Interviewer: The target is the HTH-type transcriptional regulator SarZ: MKDQLQISQQVCFPVYVFAKEIISHYRPLLEELKLTYPQYLVMMVLWEYETQTVNQLGEKLKLDSGTLTPLLKRMEQKDFVSRVRSKVDERSVNISLTEKGKALKNKAACIPNQLMESMEVSTEDLLVLKNIITKILNK

The starting antibody Fv, with each chain numbered sequentially: VH: EVQLVESGGGLVQPGGSLRLSCAASGLTLSNYFMRWVRQAPGKGLEWVSLITPSGRTYYADSVKGRFIISRHNSKNILYLQMNSLRAEDTAVYFCARDDYLVPLDVWGQGTAVTVSA VL: DIQLTQSPSFLSASVGDRVTITCRASQGREYDFAWYQQKPGRAPKLLIYAASYLQSGVPSRFSGSGSGTVFTLTISSLQPEDFATYYCQQKDKHRLTFGQGTKLEIK

Designer: Every structure and binding outcome here comes from computation, and none from experiment.

Interviewer: Real talk, is VH Y32H/T52N bad news for binding?

Designer: Yes, predicted binding suffers badly. In CDR-H2, Thr52 packs against and hydrogen-bonds to the target's Glu117, while Tyr32 in CDR-H1 only grazes the target's Asn113. The variant has no reliable pose, so its contacts are unknown. Losing the threonine hydroxyl is a plausible cause, but the substitutions come together.

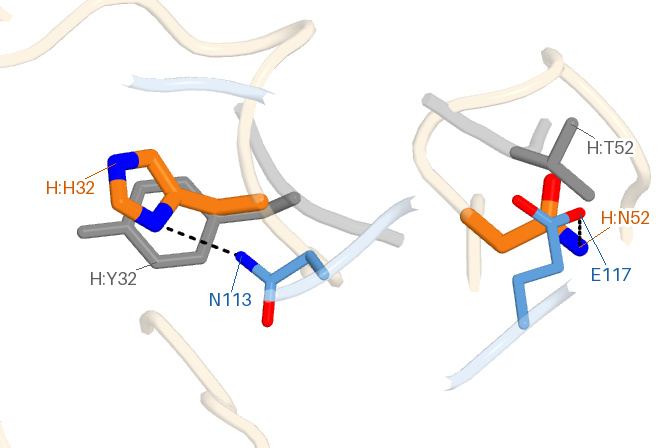
VH Y32H/T52N near target Asn113 and Glu117, with old side chains gray, new ones orange and target residues blue. In every panel, a dashed line is a polar contact in that particular model; the discussion ignores those that don't recur across predictions.

Interviewer: Tell me plainly whether VH Y32F/T52H helps or harms binding.

Designer: It harms predicted binding severely, again leaving no dependable pose. Phenylalanine keeps the ring at VH 32, so I suspect histidine, which may be too bulky to replace the snug threonine beside the target's Glu117.

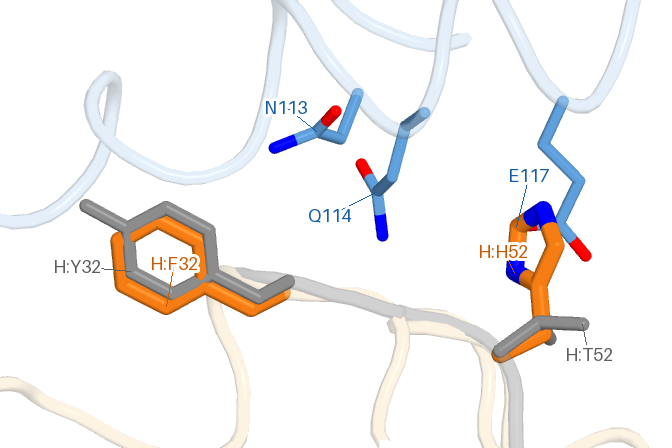
VH Y32F/T52H laid onto the parent's pose, with target Asn113, Gln114 and Glu117.

Interviewer: Explain what VL Y31R does to binding.

Designer: It enhances predicted binding, and this variant becomes the parent sequence. The CDR-L1 tyrosine barely reaches the target's Glu124, whereas arginine packs against the target's loop residue Ser122. A flexible, positive side chain probably suits the acidic patch that Glu124 and Asp125 form there.

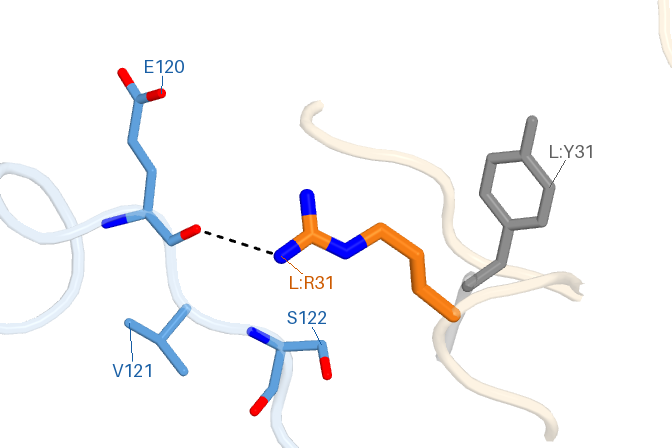
VL Y31R with target Glu120, Val121 and Ser122.

Interviewer: With VH Y32W, would the complex be more or less stable?

Designer: Less stable, by prediction, so the parent sequence stays. Tryptophan only brushes the target's Asn113, just as tyrosine does. The larger ring adds nothing, though the contacts don't explain the loss.

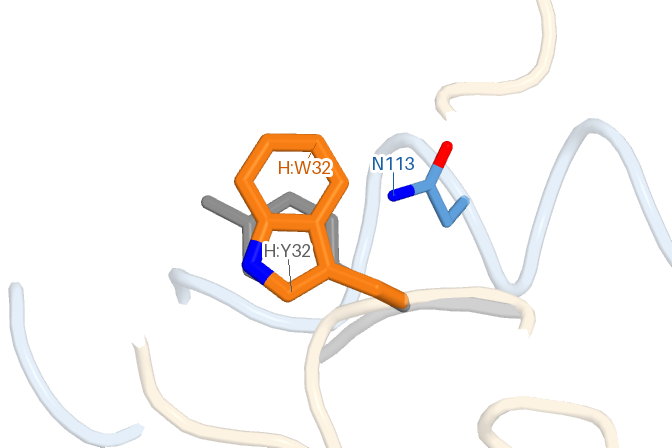
VH Y32W with target Asn113.

Interviewer: Characterise the binding outcome of VH S54T/D98N.

Designer: Improved predicted binding, and both substitutions carry forward. In CDR-H2, Thr54 keeps serine's backbone and side-chain hydrogen bonds to the target's Glu117 and adds packing on Gln114 and Glu117. In CDR-H3, Asp98 has no stable contact, while Asn98 grazes the target's Asn113.

Elsewhere, VH Tyr100 gains packing on target Pro112 and Asn113, VH Asn31 loses its hydrogen bond to the target's Cys110 backbone, and VH Leu101 leaves target Thr123. The added methyl could help, as could shedding negative charge near an acidic surface, but I can't separate them.

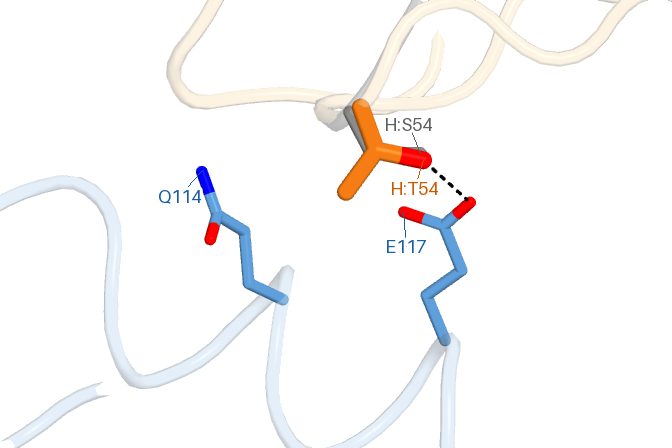
VH S54T with target Gln114 and Glu117.

Interviewer: Does VH Y32I/T52Y reduce binding to the target?

Designer: Yes, predicted binding falls sharply, with no trustworthy pose. A large ring replaces the small threonine that holds the target's Glu117, and VH 32 loses its own ring. Every Thr52 replacement so far undoes the pose, suggesting a tight site, although each comes with a change at VH 32.

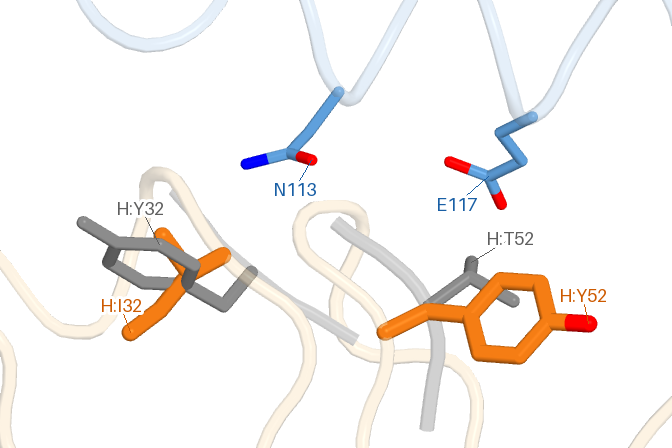
VH Y32I/T52Y with target Asn113 and Glu117.

Interviewer: Is VL K91R bad news for binding?

Designer: No, the prediction is neutral, and the parent sequence stands. Lys91 in CDR-L3 makes no lasting contact, and arginine, with the same charge, only skims the target's Ser122 and Thr123. VH Leu101 gains packing on target Thr123 while VL Ala50 loses it on target Glu124, perhaps an even trade.

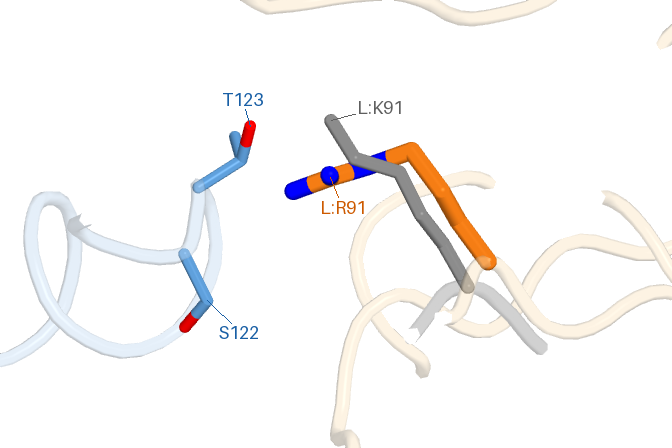
VL K91R with target Ser122 and Thr123.

Interviewer: Does VH F33Y with VL R31N help or harm?

Designer: It harms predicted binding, so neither is kept. In the current parent sequence, VL Arg31 packs on the target's Glu124 and forms a salt bridge with Asp125. Neutral asparagine retains only the packing. In CDR-H1, Tyr33 keeps phenylalanine's packing on target Asn113 and Glu117 and adds a hydrogen bond to the Glu117 backbone.

Meanwhile, VH Asp99 loses its hydrogen bond to target Asn113, and VL Ala50 comes off target Glu124. The missing salt bridge is a likely cost, but the tyrosine may contribute.

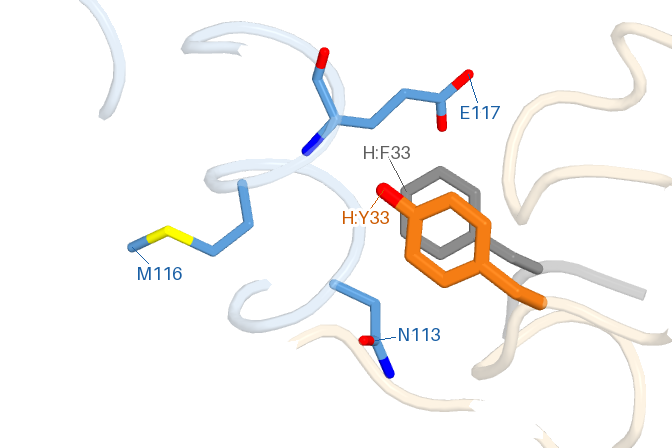
VH F33Y with target Asn113, Met116 and Glu117.

Interviewer: What does VH D99W with VL R31W do to binding?

Designer: It greatly impairs predicted binding, and no credible pose emerges. Tryptophan cannot reproduce VL Arg31's salt bridge to the target's Asp125, and it may crowd CDR-H3 where Asp99 hydrogen-bonds to the target's Asn113. Either could be responsible.

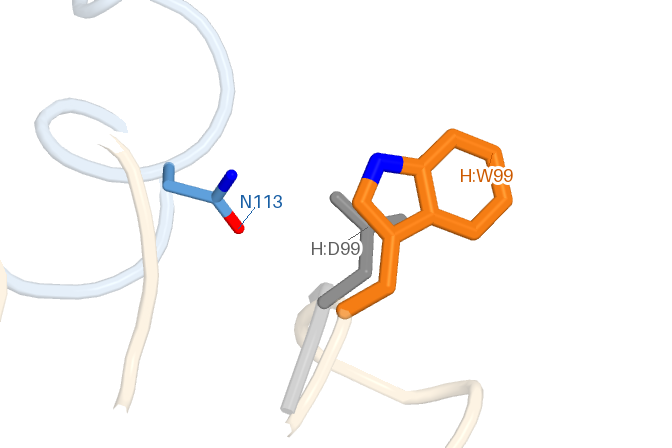
VH D99W laid onto the parent's pose, with target Asn113.

Interviewer: If VH F33I and VL Y53F go in, is the complex more or less stable?

Designer: Much less stable in the model. VH Ile33 loses the packing that phenylalanine makes on the target's Asn113 and Glu117, and VH Thr54 loses its backbone hydrogen bond to Glu117. In CDR-L2, Phe53 still rests on the target's Leu127, as tyrosine does.

VH Asn31 and Leu101 recover their contacts with target Cys110 and Thr123, respectively, without rescuing the variant. I infer that the branched isoleucine cannot cover the helix as a flat ring does, though the lost VL hydroxyl may matter too.

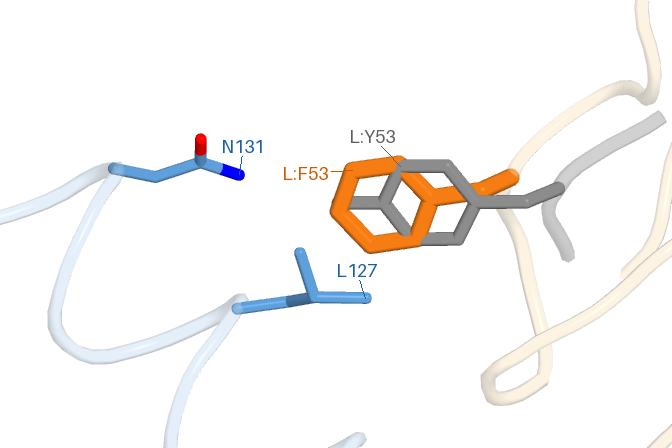
VL Y53F with target Leu127 and Asn131.

Interviewer: How would you characterise VL A51L?

Designer: Essentially unchanged predicted binding, so alanine stays. Both side chains at this CDR-L2 position make only glancing contact with the target's Glu124. Extra hydrophobic bulk seems to have little to offer beside a charged residue.

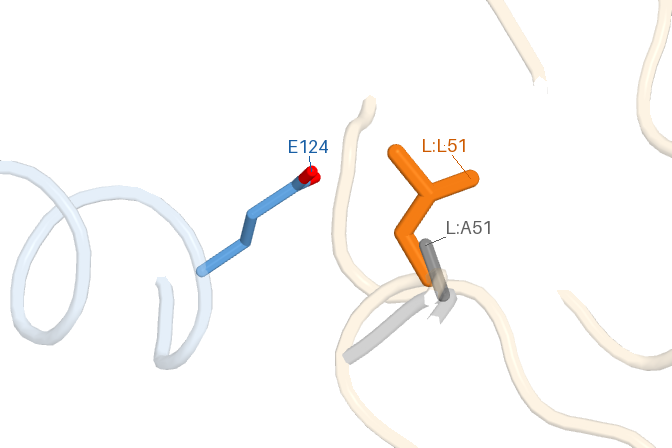
VL A51L with target Glu124.

Interviewer: Does VH N98Y with VL R31Y reduce binding?

Designer: Yes, it reduces predicted binding. VH Tyr98 loses asparagine's light touch on the target's Asn113. VL Tyr31 gives up the salt bridge to target Asp125 and hardly reaches Glu124. That reverses the substitution that helps on its own, so losing arginine probably explains at least part of the decline.

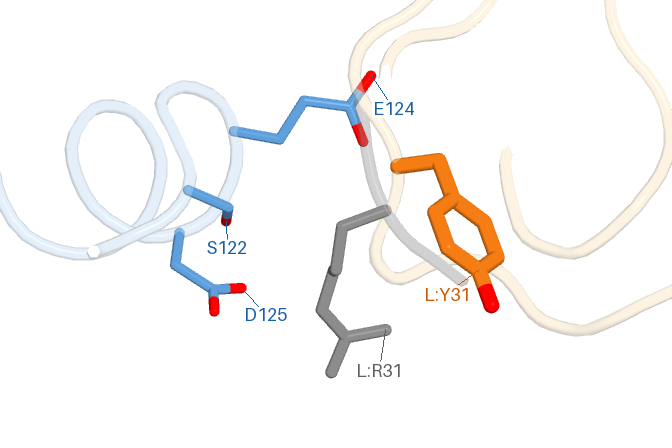
VL R31Y with target Ser122, Glu124 and Asp125.

Interviewer: Is VH T54S/V102T bad news?

Designer: No, predicted binding is about level, and the parent sequence remains. Ser54 loses the packing on the target's Gln114 and Glu117 but keeps the hydrogen bonds to Glu117. Neither valine nor threonine at 102 in CDR-H3 makes steady contact. This suggests that the methyl at VH 54 is dispensable, and that D98N may matter more in the earlier pair.

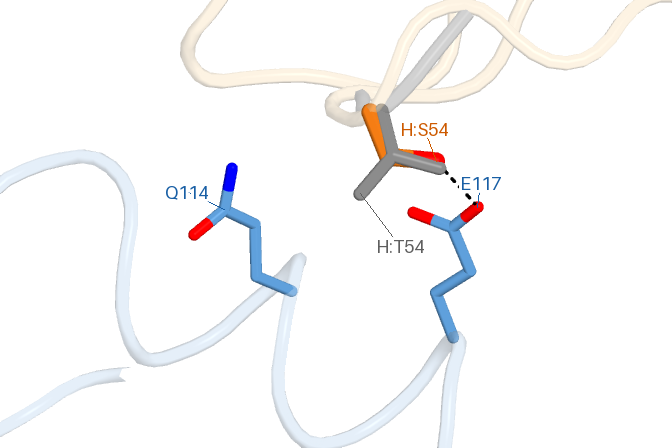
VH T54S with target Gln114 and Glu117.

Interviewer: Plainly, does VH F33Y/D99N help or harm?

Designer: It harms predicted binding considerably. VH Tyr33 again packs on the target's Asn113 and Glu117 and hydrogen-bonds to the Glu117 backbone. But VH Asn99 merely grazes Asn113, where aspartate makes a hydrogen bond, and VH Thr54 loses its backbone bond to Glu117. Both Tyr33 variants fare worse despite that new bond, so the hydroxyl may disturb its neighbours, though neither isolates it.

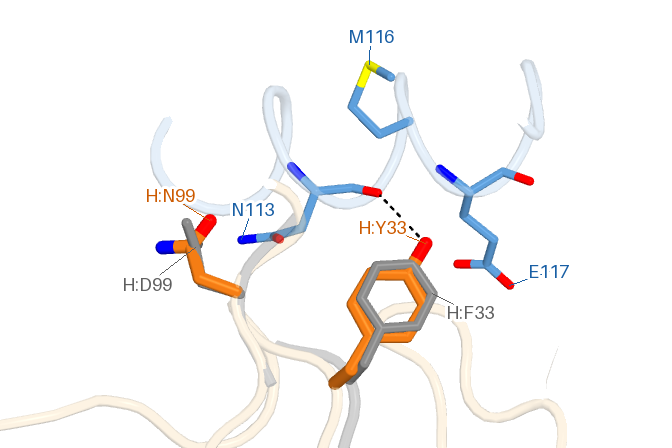
VH F33Y/D99N with target Asn113, Met116 and Glu117.

Interviewer: Explain what VH D99G with VL E30P does to binding.

Designer: It enhances predicted binding, giving a new parent sequence. VH Gly99 gives up the hydrogen bond to the target's Asn113 and only brushes it, so that bond appears not to be essential. VH Tyr100 loses its packing on Asn113 and its backbone bonds to target Asn113 and Thr123. In exchange, VH Phe33 and Leu101 gain packing on the target's Met116, and VH Asn31 regains its bond to the target's Cys110 backbone.

Glycine may let CDR-H3 settle around the methionine in a way that asparagine and tryptophan cannot. In CDR-L1, neither Glu30 nor Pro30 has a steady contact, but proline removes a negative charge that lies near target Asp125 in the starting design. Either substitution could deserve the credit.

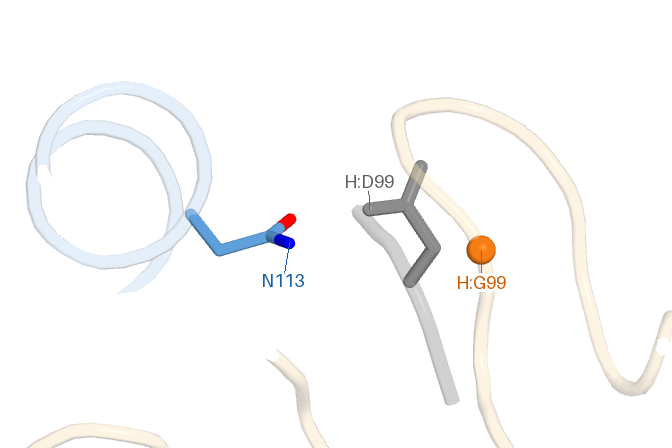
VH D99G with target Asn113.

Interviewer: Which design comes out best overall?

Designer: That one, carrying VH S54T/D98N/D99G and VL E30P/Y31R. It has a confidently modelled interface and far better predicted binding than the start.

Its sequence is: VH: EVQLVESGGGLVQPGGSLRLSCAASGLTLSNYFMRWVRQAPGKGLEWVSLITPTGRTYYADSVKGRFIISRHNSKNILYLQMNSLRAEDTAVYFCARNGYLVPLDVWGQGTAVTVSA VL: DIQLTQSPSFLSASVGDRVTITCRASQGRPRDFAWYQQKPGRAPKLLIYAASYLQSGVPSRFSGSGSGTVFTLTISSLQPEDFATYYCQQKDKHRLTFGQGTKLEIK

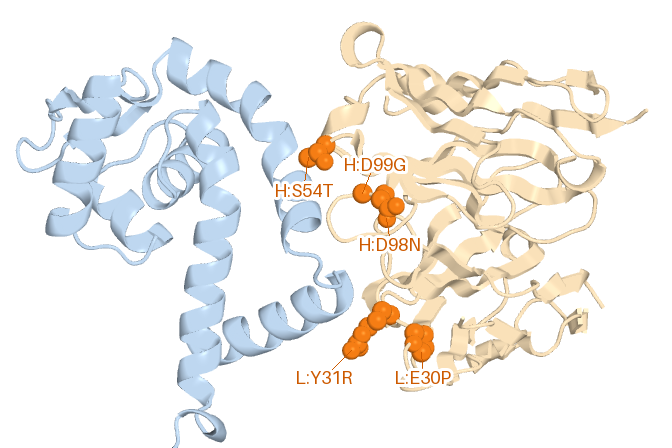
The whole final complex, with the target pale blue, the binder pale orange and side chains that differ from the start as orange spheres.

Interviewer: What does this target want from a binder?

Designer: Along the target's helix from Ala109 to Glu117, the predictions favor small hydroxyl side chains facing Glu117: threonine at VH 52, and threonine or serine at VH 54. They favor phenylalanine at VH 33, lying across target Asn113, Met116 and Glu117. VH Asn31 supplies hydrogen bonds to target Cys110 and Asn113, while VH Tyr100 and Leu101 give hydrophobic cover to Met116, although those residues go unvaried.

At the target's acidic Glu124 and Asp125, they favor arginine at VL 31, the only gain from a lone substitution. VL Asp32 hydrogen-bonds to the target backbone there despite the like charge nearby. Beyond it, VL Tyr49 packs on target Leu127, and VL Tyr53 hydrogen-bonds to target Asn131. Every improvement makes the binder less negative or more positive, which plausibly suits this surface.

The predictions argue against tryptophan at VH 32 and, from paired substitutions only, against larger residues at VH 52, replacing VH Phe33, tryptophan or asparagine at VH 99, and giving up VL Arg31. Extra bulk at the fringe, at VL 51 or 91, brings no predicted benefit.